Client: My target is a bacterial type I site-specific deoxyribonuclease, possibly just one domain: MSNALYESDIEQLALEILKDEHDYKILYGPDISEGKYKEREYTEVILQGRLKKAVDTINDSIPDDAREEAIKKVLRTFSVSMMENNESFHRILTEGIDIKFNVGEGKSRTEKVWLIDFTNYDNNEFLAVNQFTIVENHNHKRPDIVLFINGIPLIVIELKNPIDENADVKAAFNQLQTYKQ

My starting design is a 71-residue minibinder: MAVLVTIRVGSPNNYEEIDFLVESISSSEYGIEFKQPNGKKVVVSLSKKGLGYSYVETDDGELKSFELKKK

How does it sit?

Consultant: All structures and binding effects here are computed, not measured in a laboratory. The binder's first strand pairs with a target strand: L4, T6, R8 and nearby G10 form backbone hydrogen bonds with target K160, E158, V156 and L154. Binder I25 and I32 cover a hydrophobic helix face, while S27, S28 and G31 hydrogen-bond to target H22. Binder L46 rests against target F126, L154 and I155.

Client: What about G31K/K70F? G31's backbone bonds to target H22, and K70 lies against target W114 and F118.

Consultant: Computed binding goes down sharply. K31 only grazes target H22, and F70 meets target F118 and Y121. The loop may need glycine's flexibility, though either swap could be responsible.

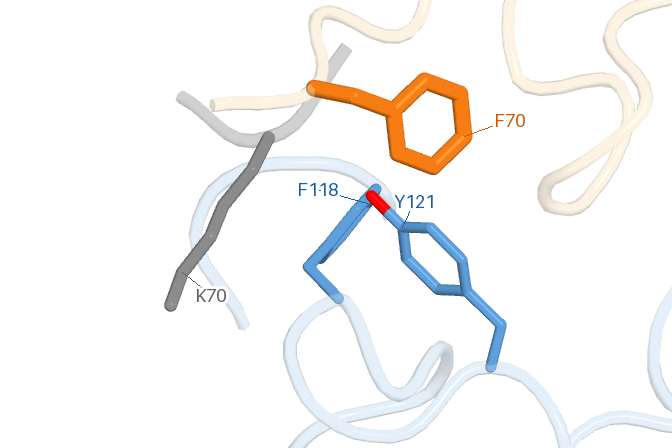
K70F beside target F118 and Y121, with the old side chain gray, the new one orange and target residues blue. Dashes in these pictures mark polar contacts in a single prediction; the text follows the consensus of the predictions, so the two can differ.

Client: And P12N/F20A/K48S? P12 touches target F78, F20 has no steady partner, and K48 forms salt bridges with target D23 and D122.

Consultant: This design scores level with the start. N12 meets target E87, A20 brushes target F173, and S48 touches target D122. The salt bridges vanish, so they seem dispensable.

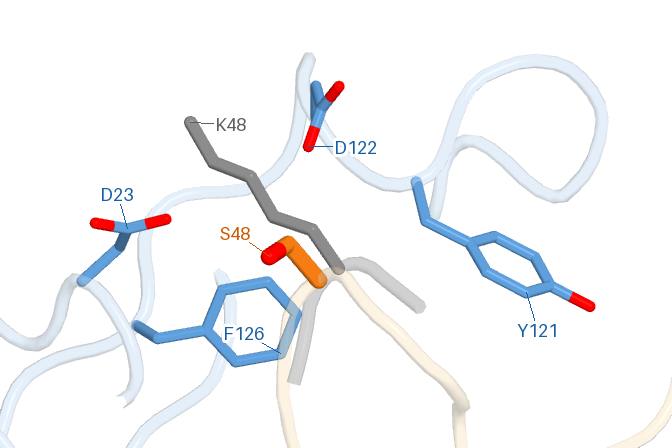
K48S with target D23, Y121, D122 and F126.

Client: L46D/K48F? Both old side chains touch target F126, and L46's backbone bonds to target Y24.

Consultant: It scores below the start. D46 touches target Y24 but loses the bond and its hydrophobic partners, while F48 reaches target F126, I149 and L154. Placing a charge by this greasy patch is probably costly.

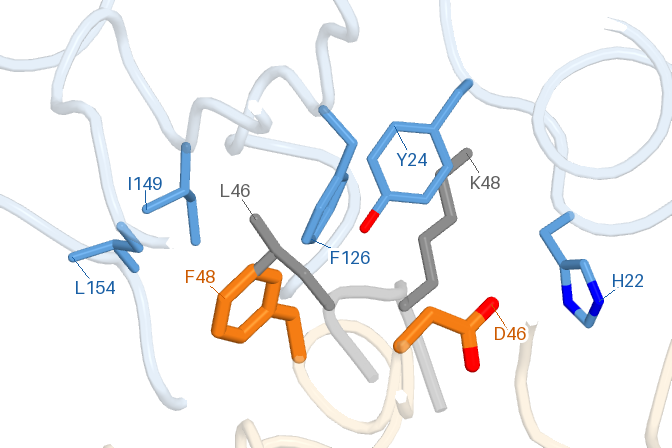
L46D/K48F with target Y24, F126, I149 and L154.

Client: How does N13F/S27R fare? N13 bonds to target T77's backbone, and S27 to target H22.

Consultant: Computed binding holds steady, so the start remains the working design. F13 lies against target F78, and R27 forms a salt bridge with target E21, perhaps offsetting the lost hydrogen bonds.

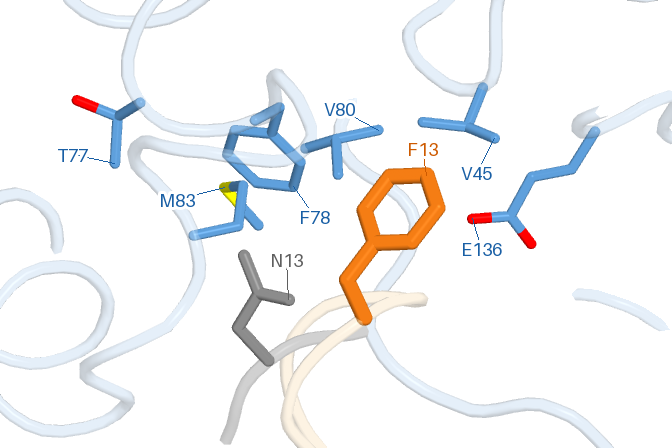
N13F with target T77, F78 and V80.

Client: R8Y/S11F/Y55L? R8 touches target V156, S11 touches target F78 and F89, and Y55 has no regular contact.

Consultant: This is predicted to boost binding and becomes the working design. Y8 keeps the strand pairing and adds contact with target E158, F11 covers target P153, L154 and V156, and L55 stays unengaged. Extra packing could help, but this design cannot separate the swaps.

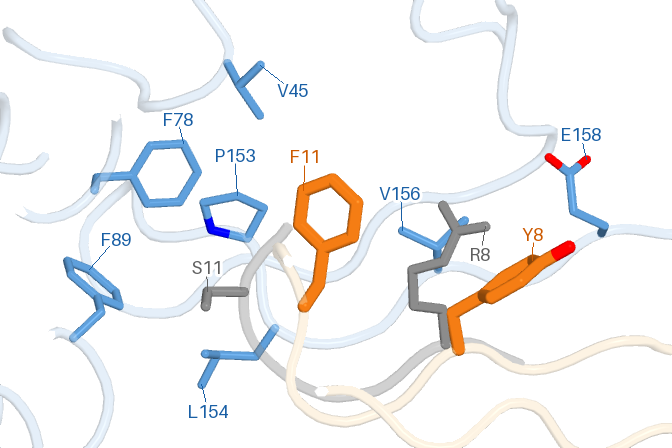
R8Y/S11F with target P153, L154, V156 and E158.

Client: What of L4K/S28A? Their backbones bond to target K160 and H22 respectively, and L4 also leans on K160.

Consultant: The pair is predicted to be tolerated, without gain. Both backbone bonds survive, which probably explains why the side chains matter little.

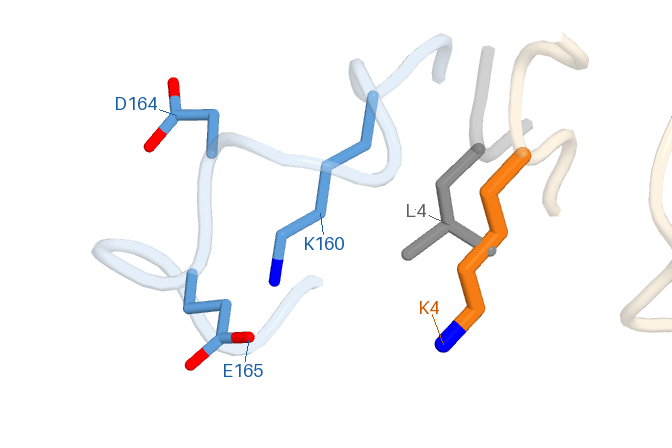
L4K with target K160, D164 and E165.

Client: S26R/S27V? S26 skims target I17, while S27 touches target I17 and E21 and bonds to H22.

Consultant: It scores far below the working design. R26 finds no stable partner, V27 keeps only target I17, and binder G31 also loses its bond to target H22. Since arginine is tolerated at 27, serine's bond alone seems an insufficient explanation; branched valine or R26 may disturb the fit against the helix.

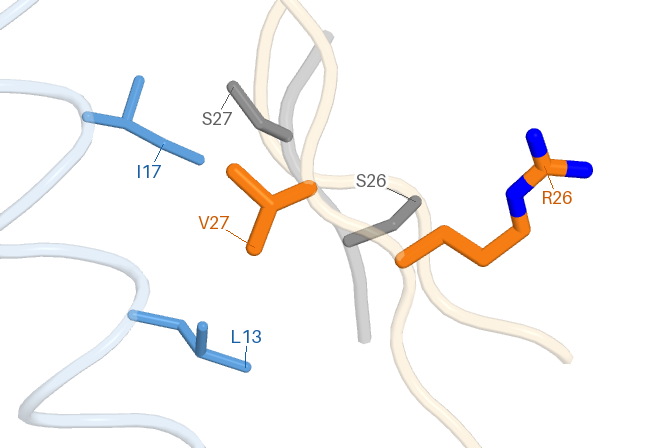
S26R/S27V with target L13 and I17.

Client: And L4K/Y8K/F11N? L4 touches target K160, Y8 target V156 and E158, and F11 the patch around target L154.

Consultant: Computed binding is essentially unchanged. K4 reaches target V169, K8 forms a salt bridge with target E158, and N11 bonds to target E84's backbone. Polar contacts may replace the aromatic packing.

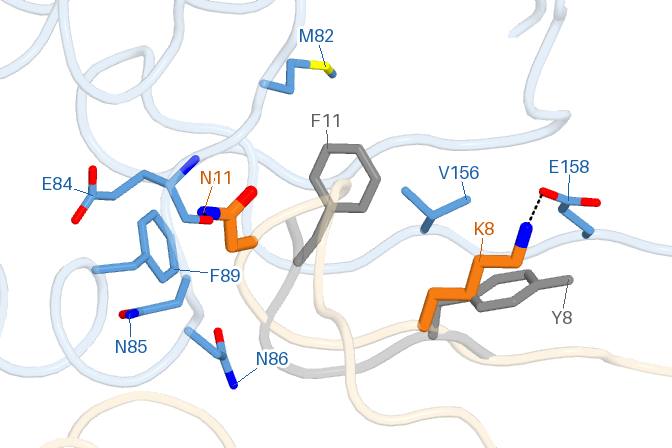
Y8K/F11N with target E84, F89, V156 and E158.

Client: What about Y8R/F11S, restoring the original residues where the rings cover target V156?

Consultant: It scores about even with the working design, which stays. R8 keeps its backbone bond and S11 returns to target F89. Only Y55L now differs from the start, suggesting that it contributes to the earlier gain, though the contacts don't explain how.

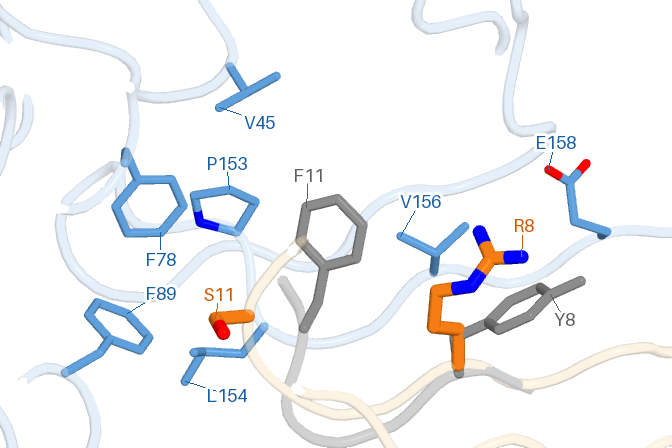
Y8R/F11S with target F89, L154, V156 and E158.

Client: I7V/E29M/L46M? I7 brushes the target strand, E29 brushes target H22, and L46 sits against target F126, L154 and I155.

Consultant: These swaps are predicted to be neutral. V7 and M29 remain marginal, while M46 keeps leucine's contacts and adds target L147 and F148. Flexible, hydrophobic methionine apparently suits this pocket too.

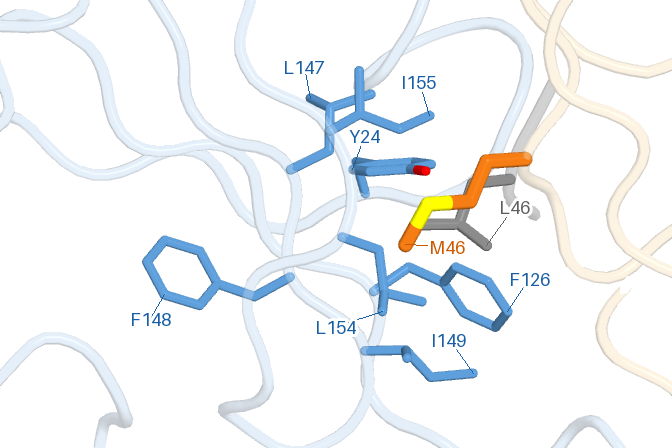
L46M with target F126, L147, F148, L154 and I155.

Client: Y8R/F11N/N13K? Y8 and F11 lie along the target strand, and N13 now touches target S81.

Consultant: Computed binding hardly moves. R8 and K13 form salt bridges with target E158 and E136 respectively, and N11 meets target F89. Such charge pairs may barely repay the cost of shedding water.

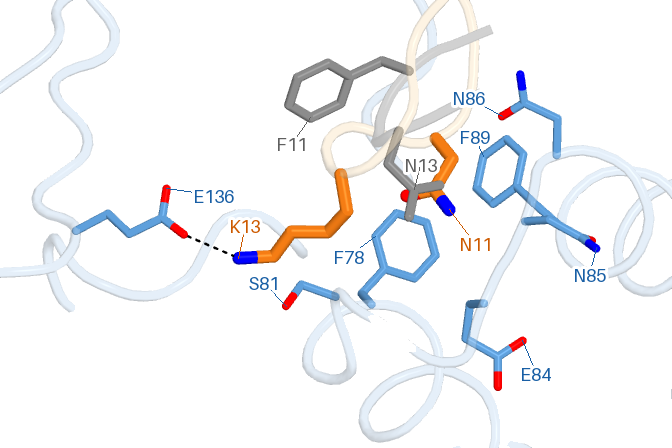
F11N/N13K with target S81, F89 and E136.

Client: How about L4K/G52L? L4 pairs with and leans on target K160; G52 has no lasting contact.

Consultant: Computed binding goes up, making this the working design. K4 keeps the backbone bond, and L52 has no steady partner. Elsewhere, binder F11 gains target F78, and binder Y15 gains target E87 and H90. Since earlier designs with L4K show no gain, L52 may be settling the binder's shape, but it is never tested alone.

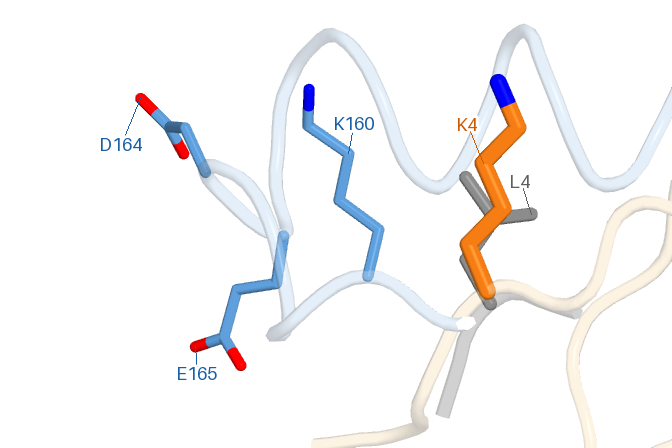
L4K beside target K160, D164 and E165.

Client: I32L/Q36K/L46V? I32 touches target A14 and L18, Q36 has no firm contact, and L46 now meets target I149, L154 and I155.

Consultant: The combination is predicted to diminish binding. L32 adds target I17 and K36 stays unengaged, but V46 loses target I149 and L154. Valine may be too short for the pocket.

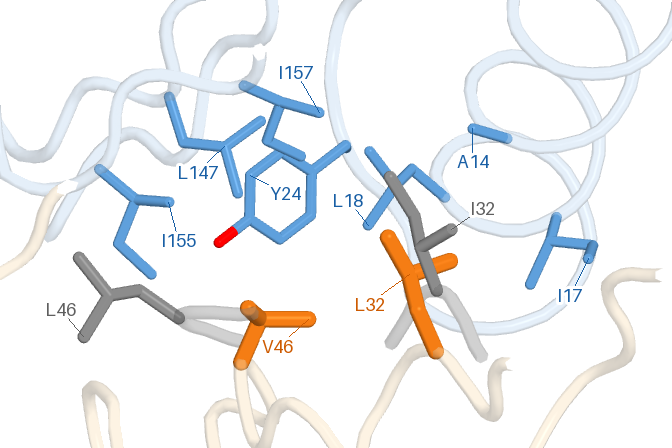
I32L/L46V with target A14, I17, L18, Y24 and I155.

Client: And V3K/T6V/F11K? V3 touches target Y6, E7 and I10, T6 pairs with target E158, and F11 nestles among target V45, F78, P153, L154 and V156.

Consultant: This is predicted to be severely damaging. V6 keeps its pairing, but K3 retains only target I10, K11 leaves its patch, and the backbone bonds to target L154 disappear. Lysine probably suits these hydrophobic sites poorly, although earlier designs tolerate small, uncharged polar residues at 11.

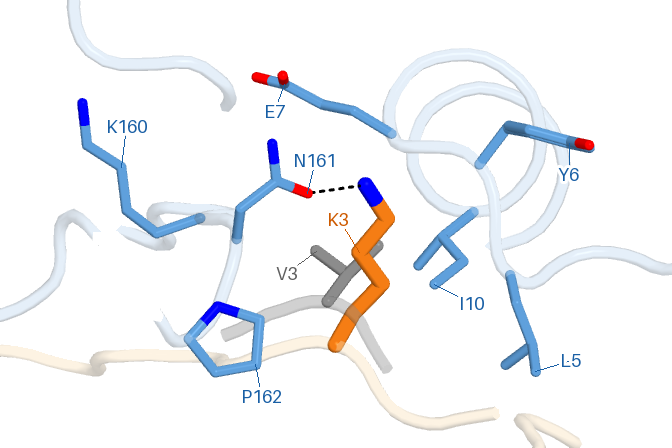
V3K with target Y6, E7 and I10.

Client: Y30D/I32L/L46V? Y30 grazes target H22, I32 rests on the target helix, and L46 fills its pocket.

Consultant: It scores below the working design. D30 remains peripheral, L32 adds target I17, and V46 trades leucine's packing partners for target L147. Binder S27 also loses its bond to target H22. Poorer pocket filling is again plausible.

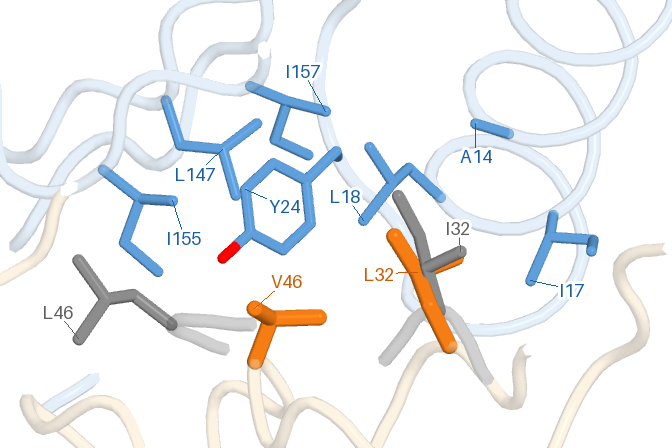
I32L/L46V with target I17, L18, Y24 and L147.

Client: What about I32L/L46V/E67V? Alongside those helix and pocket residues, it changes E67, which has no consistent target contact.

Consultant: Computed binding goes down steeply. L32 again adds target I17, V46 lies against target Y24 and L147, and V67 skims target H90. Binder Y15 loses target E87 and H90, which may compound the pocket change, but the contacts don't explain the larger drop.

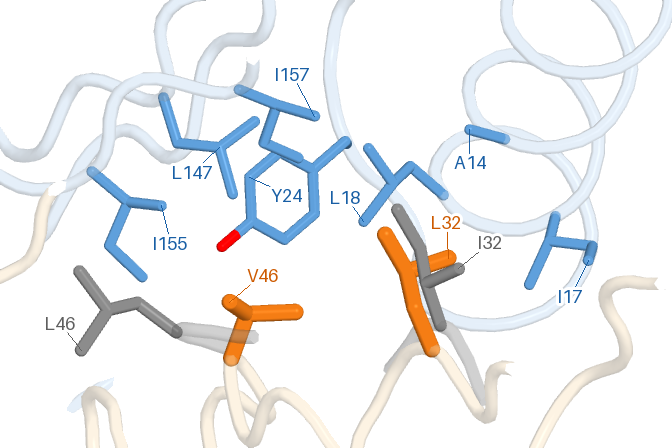
I32L/L46V among target A14, I17, Y24 and L147.

Client: And Y30D/L46V, changing the light touch on target H22 and the packing around target I155?

Consultant: The pair is predicted to be damaging. D30 still grazes target H22, while V46 keeps its backbone bond but shifts to target L18, Y24 and L147. The decline persists without I32L, making the shared L46V the likeliest cause, although it never appears alone.

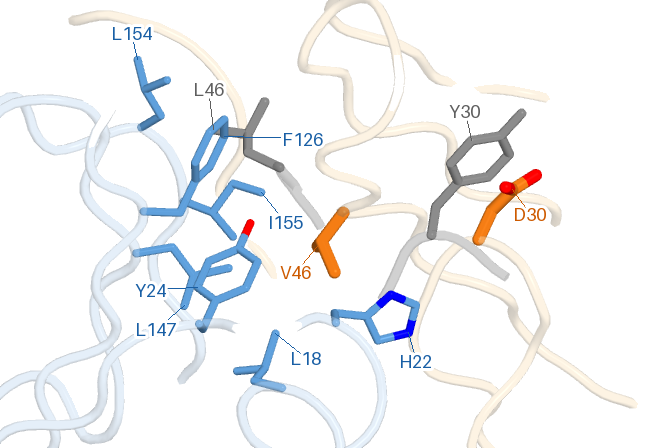
Y30D/L46V with target L18, H22, Y24 and L147.

Client: Which design comes out best overall?

Consultant: The one carrying L4K/R8Y/S11F/G52L/Y55L, which scores far above the start and has a confidently predicted interface: MAVKVTIYVGFPNNYEEIDFLVESISSSEYGIEFKQPNGKKVVVSLSKKGLLYSLVETDDGELKSFELKKK

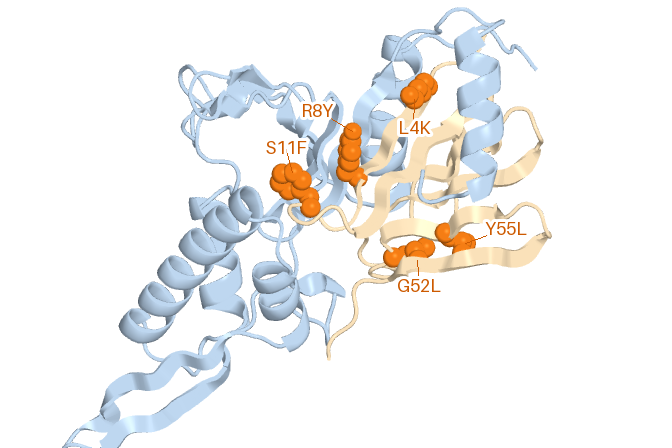
The final complex, with the target pale blue, the binder pale orange and side chains that differ from the start as orange spheres.

Client: So what does this target want from a binder?

Consultant: The predictions favor backbone pairing along target L154 to K160, flanked by hydrophobic packing. Binder positions 4 and 8 bond through their backbones and accept varied side chains. Position 46 appears to need a long hydrophobic residue, leucine or methionine. Binder V3, I25 and I32 supply nonpolar cover for the target helix, and S27, S28 and G31 hold target H22. Phenylalanine at 11 packs broadly but seems optional. Leucines at 52 and 55 accompany the gains, perhaps acting through the fold.

The predictions disfavor designs with aspartate or valine at 46, G31K/K70F, S26R/S27V, or lysines at 3 and 11, though all these swaps come in combinations. Designs adding salt bridges to target E21, E136 or E158 bring no gain in computed binding.